The binder, an antibody Fv, covers a stretch of strands and adjoining loops on a MORN repeat variant from Actinomycetes. This surface mixes aromatic side chains with acidic ones and a few arginines.

Target sequence: MRVNIEDTDEDYNGILHEGVPYTGEVVEIGREGNLISSYHYYSGVADGPYSEWYGKDRPYKQGTIKFGLLIGVNRQWHPNGQLAMEAEYDDMGRQLYRREWDENGVLTHEHVA

Starting design: VH: EVTLKESGPALVKPTQTLTLTCTFSGFTLLSGRIRVGWIRQPPGKALEWLANIGSNNKKDYNPSLKNRLTISKDTSKNQVVLTMTNMDPVDTATYYCARADIGQFDVWGQGTMVTVSS VL: DIQMTQSPSSLSASVGDRVTITCLASEDISGYLAWYQQKPGKAPKLLIYAADSLDSGVPSRFSGSGSGTDYTLTISSLQPEDFATYYCQQGKSDVWTFGGGTKVEIK

Modelled complex:
């Protein structure tokens, strides 16, 4: 089930749709009708895959959330499409590693736990 | 259709506080990554960024003006409000509000001219 | 603050000419660069975002290029309606900055 963020509300219980804590996908739509973000929720709390884009087919961020915590592999890209950051989190949200690259794909930062 | 419109006084006396309202439609600032910003342009001069505000209430200000600027929103009215204290004749400019996404302003208001009289 | 140095400050060209405008950032902005067109008495209009992506409805004679600190707006065949001032703007940091503008006059 997918709803537009414009049709949602937020309160103490998280994201609501038609007054009820929402379970499913919430999207933002750009001016050209393309997706610019997609987040998944369970009972109003972020839970599941997420993605953001600069524009059509140009990824900005991707990863997975479990009850508000980043888990698994999370990535971000530069506007030119090169990978800018990759980090992996365990099931408790602890960072296992983080790597960063510049626009030319040159590693600029690395931390391994 | 996304639109933004600035409203406020056309004339302000030196030392007074300017209050500008941006009323927008076609989007909300309830959730998501879309922001609203303010930009000014003195007559015949370059654009100058003032502030941005997002759905998460994150506020970013031009550092040279940070002590004079306050940005806020009323999401129920689809409005963003900018206040600028201690106005001076050098602050005479056209003030724009604009919708912001990652790194850019994709829709602009028509602008409102504010004159600071001496 | 990331400073944006735009050049030239003004230029004159004939209809059909290829026009190039340069924007130099004081530090790497990683492609977070937008170009705007502003006609006298009007609000700016977005032309290009993310350094090289044309906004919807922008004629294909406009193009953007560059990376790191060096960025370029090109008009491949100047038209009479392209008389305007052009601004670059970086959005890499939380503090956004504009270039000083380039006024394009048609001979």

All structures and binding outcomes here are computed predictions, not measurements. Binder residues carry H: (heavy chain) or L: (light chain), and target residues have no prefix. Numbering is sequential along each chain.

## Candidate 1

In CDR-H3, H:Ile102 rests against the target's Tyr54 and Tyr60. What does H:p.Ile102Pro do?

Prediction: It ranks lower than the starting design, which remains the reference, meaning the best so far. No reliable pose emerges. Proline probably covers the tyrosines less well and constrains the loop.

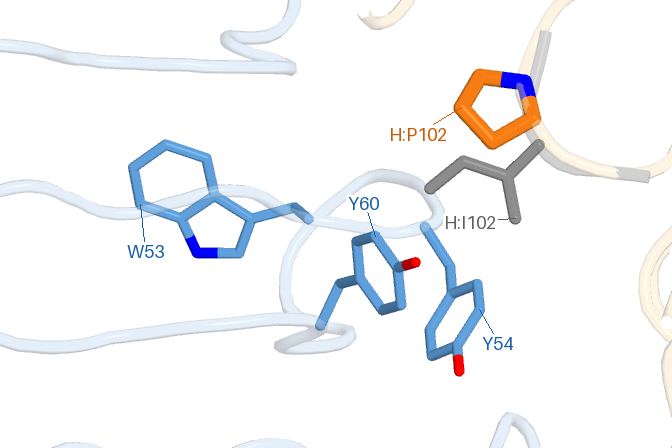
H:p.Ile102Pro overlaid on the reference pose, with the old side chain gray, the new one orange, and target Trp53, Tyr54 and Tyr60 blue. Each close-up shows one of several predicted models, with close polar atoms joined by dashes; the text goes by what most predictions agree on, which may be fewer bonds.

## Candidate 2

Framework residue L:Tyr49 grazes target Tyr54 and Gly55. How does L:p.Tyr49His fare?

Prediction: Binding is predicted to be worse, and the binder's placement is uncertain. The smaller, more polar ring may fill this space poorly.

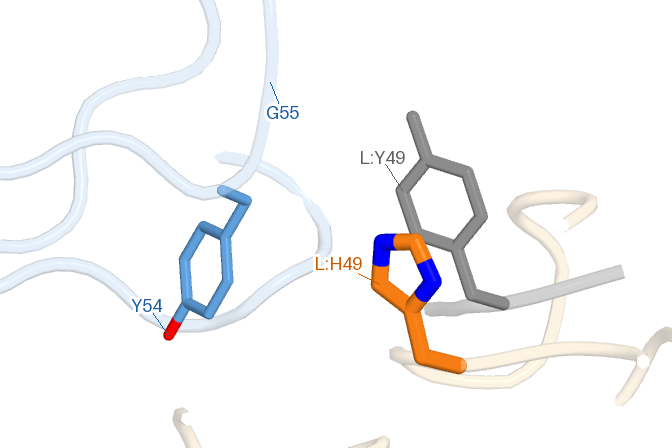
L:p.Tyr49His beside target Tyr54 and Gly55.

## Candidate 3

L:Asp94, in CDR-L3, has no lasting contact with the target. What follows from L:p.Asp94Ser?

Prediction: The candidate ranks worse and has no dependable pose. The contacts do not explain why.

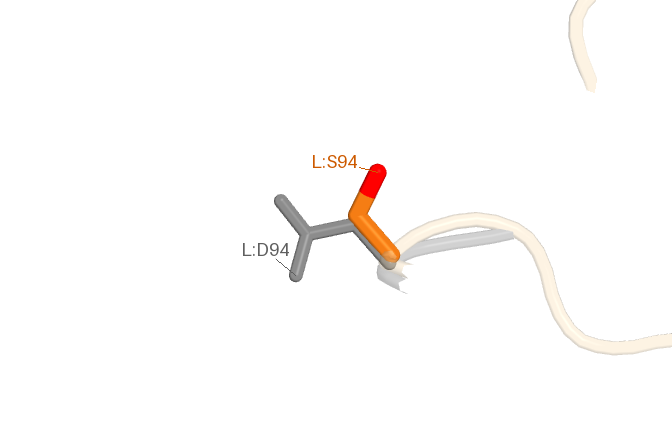
L:p.Asp94Ser overlaid on the reference pose, with no target residue near enough to draw.

## Candidate 4

L:Tyr32 of CDR-L1 lies against target Tyr54 and Pro79 and hydrogen-bonds to Tyr54. What happens with L:p.Tyr32Arg?

Prediction: It ranks lower, with its docking unresolved. A flexible, charged side chain probably cannot replace a flat ring on this patch.

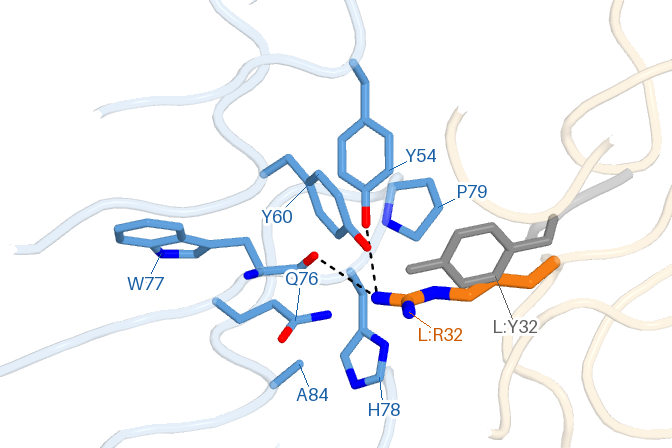
L:p.Tyr32Arg among target residues including Tyr54, Tyr60, His78 and Pro79.

## Candidate 5

In CDR-H1, H:Arg33 forms a salt bridge with target Glu52, leans on Ile36 and hydrogen-bonds to the backbones of Ile36 and Trp53. Its own backbone bonds to Glu28. How does H:p.Arg33Trp compare?

Prediction: This candidate is predicted to bind worse and cannot be placed reliably. Tryptophan offers bulk but lacks arginine's charge and spread of hydrogen-bond donors, which likely anchor the loop.

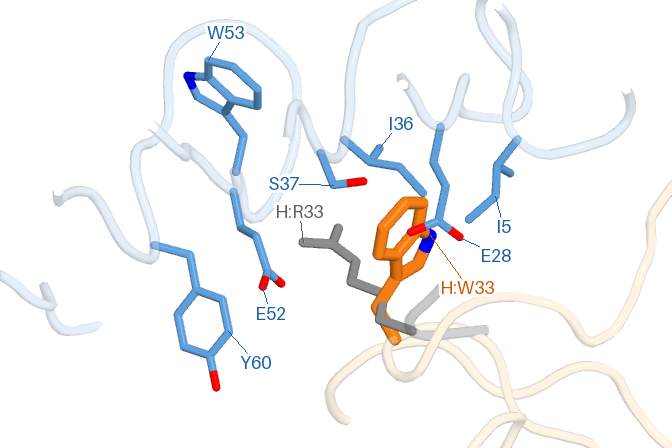
H:p.Arg33Trp overlaid on the reference pose, near target Glu28, Ile36, Glu52 and Trp53.

## Candidate 6

L:Ala50, in CDR-L2, brushes target Arg58 and Pro79. Where does L:p.Ala50Asp rank?

Prediction: It ranks worse, without a trustworthy pose. Despite the nearby arginine, the spot may be too tight or too sheltered for a carboxylate.

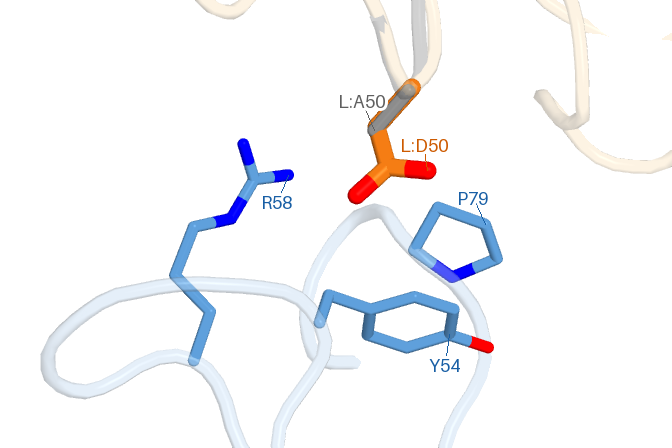
L:p.Ala50Asp overlaid on the reference pose, near target Tyr54, Arg58 and Pro79.

## Candidate 7

H:Gly32 of CDR-H1 only skims target Ile5 and Glu28. What comes of H:p.Gly32Arg?

Prediction: It ranks far higher and becomes the reference. The arginine lies against target Tyr39. Nearby, H:Thr28 loses its backbone hydrogen bond to Glu6 but meets Ile5, while H:Leu30 settles on Ile5 and Asp9. The long side chain seems to reach unused aromatic surface and help reseat the loop.

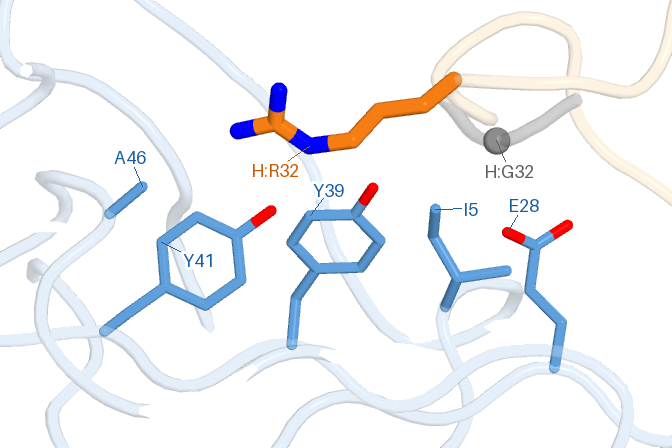
H:p.Gly32Arg with target Ile5, Glu28, Tyr39, Tyr41 and Ala46.

## Candidate 8

H:Asp101, in CDR-H3, makes glancing contact with target Ile36. What is the effect of H:p.Asp101Met?

Prediction: Predicted binding is far worse, and no clear pose is found. So faint a contact does not account for so large a drop.

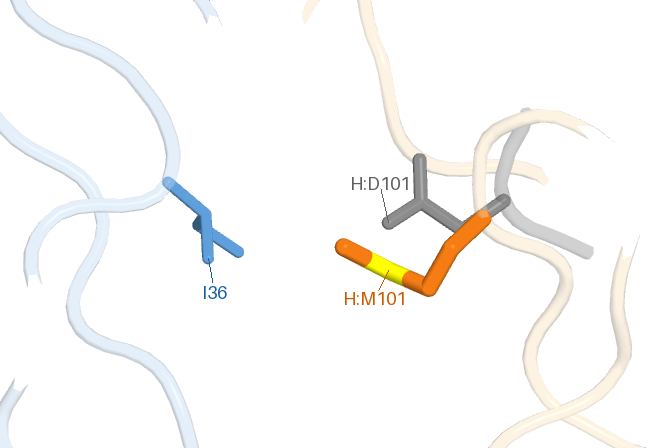
H:p.Asp101Met beside target Ile36.

## Candidate 9

The reference's H:Arg32 rests on target Tyr39. How does H:p.Arg32Met fare?

Prediction: The swap ranks lower. Methionine still reaches Tyr39, which suggests that arginine's charged, hydrogen-bonding tip adds something beyond packing.

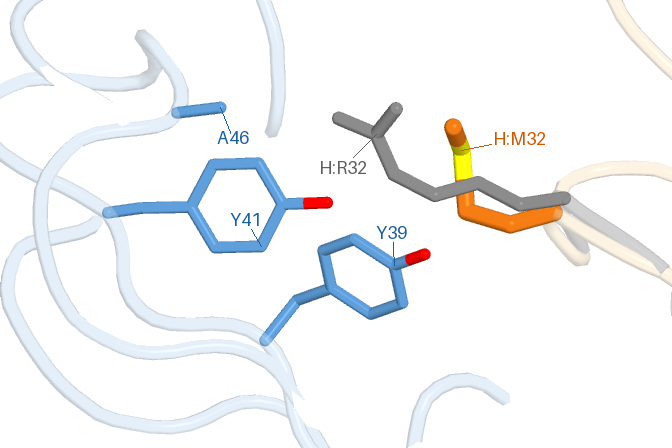
H:p.Arg32Met with target Tyr39, Tyr41 and Ala46.

## Candidate 10

In CDR-L2, L:Asp52 forms a salt bridge with target Arg58. What does L:p.Asp52Asn do?

Prediction: It ranks about the same, so the reference stands. Asparagine only grazes Arg58. The bridge apparently adds little, perhaps because water competes for both charges.

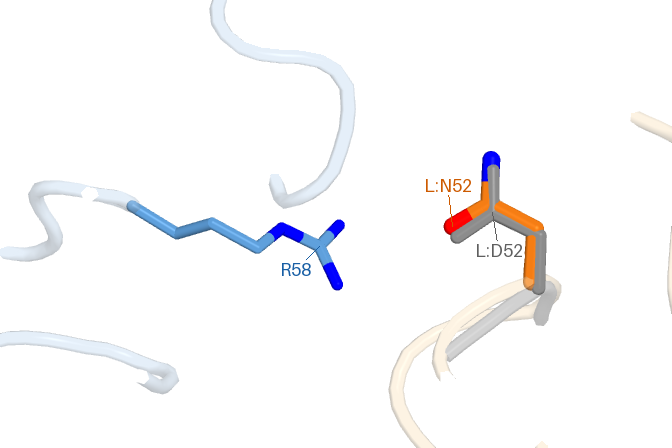
L:p.Asp52Asn beside target Arg58.

## Candidate 11

H:Asp101 lightly touches target Ile36. What about H:p.Asp101Ser?

Prediction: It ranks far worse, with an uncertain pose. Since small, polar serine and long, nonpolar methionine both fall short, the carboxylate itself may matter, possibly for shaping CDR-H3.

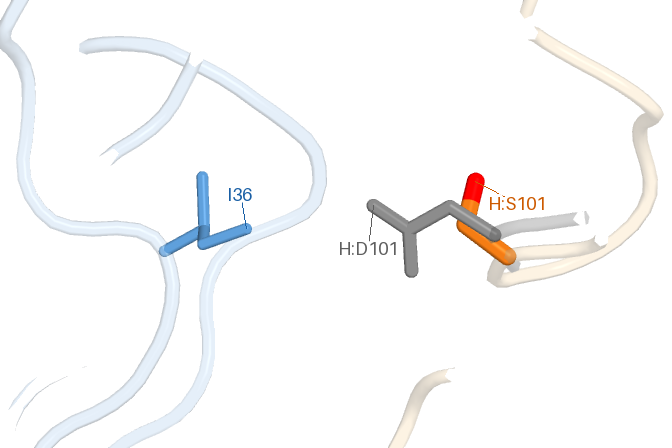
H:p.Asp101Ser next to target Ile36.

## Candidate 12

H:Ser55 of CDR-H2 makes no consistent target contact. Where does H:p.Ser55Arg rank?

Prediction: This candidate ranks better and takes over as the reference. The arginine forms a salt bridge with target Glu10, a loop residue that was probably beyond serine's reach.

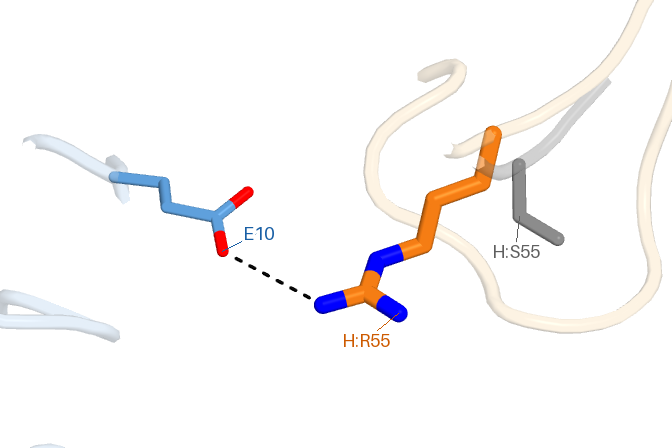
H:p.Ser55Arg with target Glu10.

## Candidate 13

In CDR-H1, H:Thr28 sits against target Ile5. What follows from H:p.Thr28Ser?

Prediction: The ranking is essentially unchanged, and threonine stays. Serine merely brushes Ile5 and Glu6, so threonine's methyl group seems to contribute little.

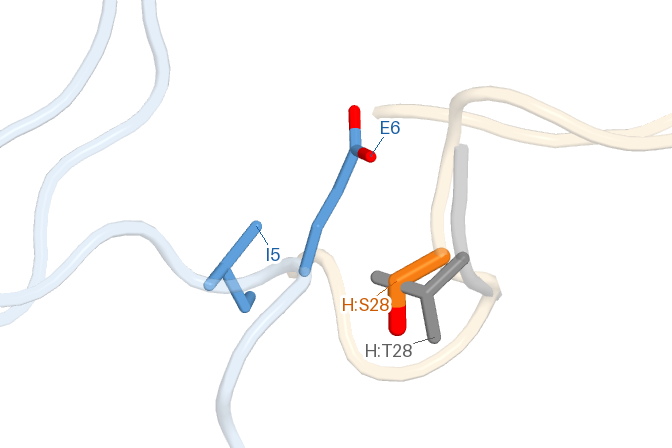
H:p.Thr28Ser near target Ile5 and Glu6.

## Candidate 14

H:Gln104, in CDR-H3, has no stable partner on the target. What happens with H:p.Gln104Arg?

Prediction: It is predicted to bind better and becomes the reference. The arginine hydrogen-bonds to the backbone of target Tyr54, its extra length probably bringing a donor within range of the carbonyl.

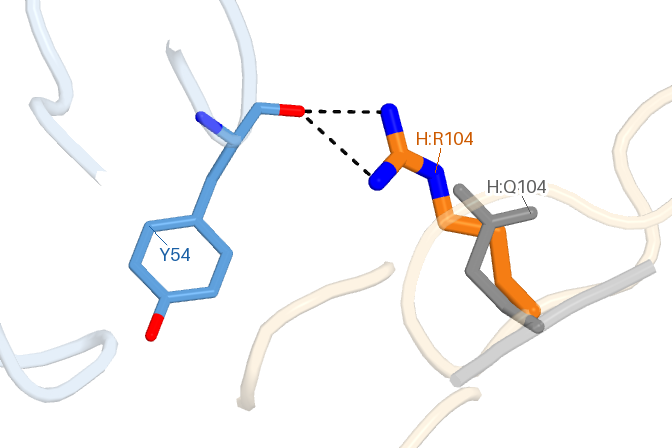
H:p.Gln104Arg beside target Tyr54.

## Candidate 15

H:Arg99 of CDR-H3 sits near target Arg31, another positive charge. How does H:p.Arg99Phe compare?

Prediction: It ranks far lower. Phenylalanine finds no lasting target contact, H:Asp106 loses its backbone hydrogen bond to Arg31, and H:Thr28 no longer rests on Glu6. H:Arg99 may support the loops in a way that outweighs any repulsion.

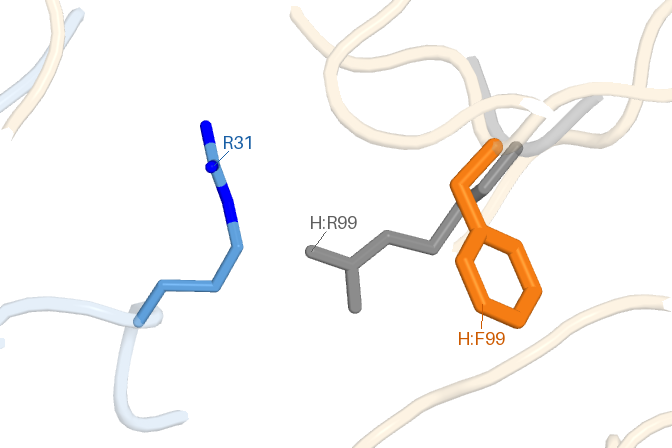
H:p.Arg99Phe near target Arg31.

## Candidate 16

H:Arg104 hydrogen-bonds to the backbone of target Tyr54. What is the effect of H:p.Arg104Ser?

Prediction: The candidate ranks worse. Serine has no regular contact with the target, and L:Tyr49 loses its packing against Gly55. Like glutamine, serine probably lacks the reach or charge this site favors.

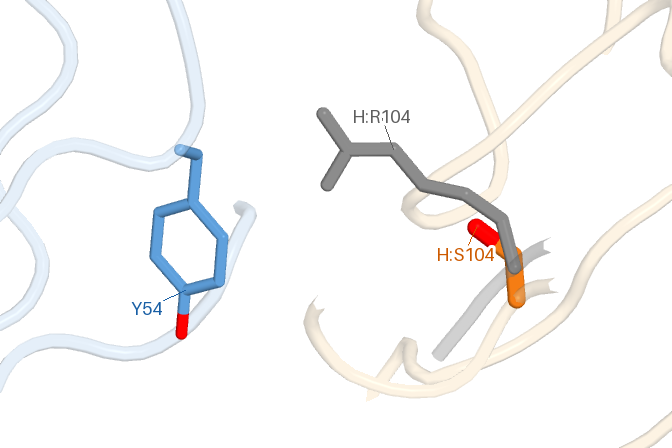
H:p.Arg104Ser next to target Tyr54.

## The best design

Candidate 14 is the best overall and ranks far higher than the start. It carries H:p.Gly32Arg/p.Ser55Arg/p.Gln104Arg.

Final sequence: VH: EVTLKESGPALVKPTQTLTLTCTFSGFTLLSRRIRVGWIRQPPGKALEWLANIGRNNKKDYNPSLKNRLTISKDTSKNQVVLTMTNMDPVDTATYYCARADIGRFDVWGQGTMVTVSS VL: DIQMTQSPSSLSASVGDRVTITCLASEDISGYLAWYQQKPGKAPKLLIYAADSLDSGVPSRFSGSGSGTDYTLTISSLQPEDFATYYCQQGKSDVWTFGGGTKVEIK

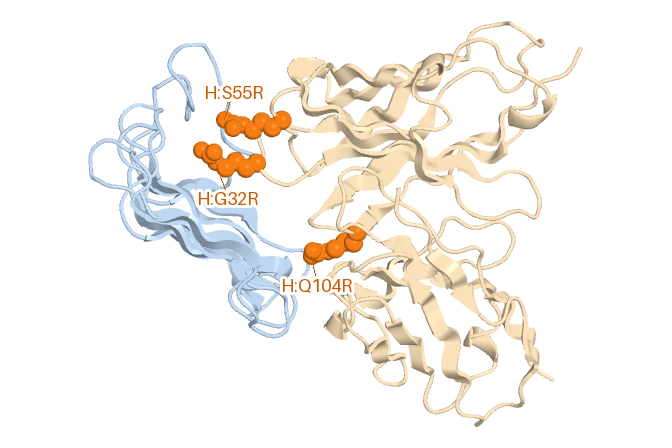
The final complex, with the target pale blue, the binder pale orange and side chains that differ from the start as orange spheres.

## What does this target want from a binder?

The predictions favor arginine where it can reach a specific partner. In the final model, H:Arg32 rests on Tyr39 and hydrogen-bonds to Tyr41, H:Arg33 pairs with Glu52, H:Arg55 pairs with Glu10, and H:Arg104 bonds to the Tyr54 backbone. Against the rings of Tyr54, Tyr60 and Pro79, they favor nonpolar or aromatic side chains, as in H:Ile102 and L:Tyr32, with L:Tyr49 and the small L:Ala50 alongside.

They also favor keeping H:Arg99, H:Asp101 and L:Asp94, although their direct contacts do not show why. Serine in place of H:Thr28 and asparagine in place of L:Asp52 are tolerated. Swaps to avoid include proline for H:Ile102, arginine for L:Tyr32, aspartate for L:Ala50, histidine for L:Tyr49, and the uncharged replacements tried for the heavy chain's interface arginines.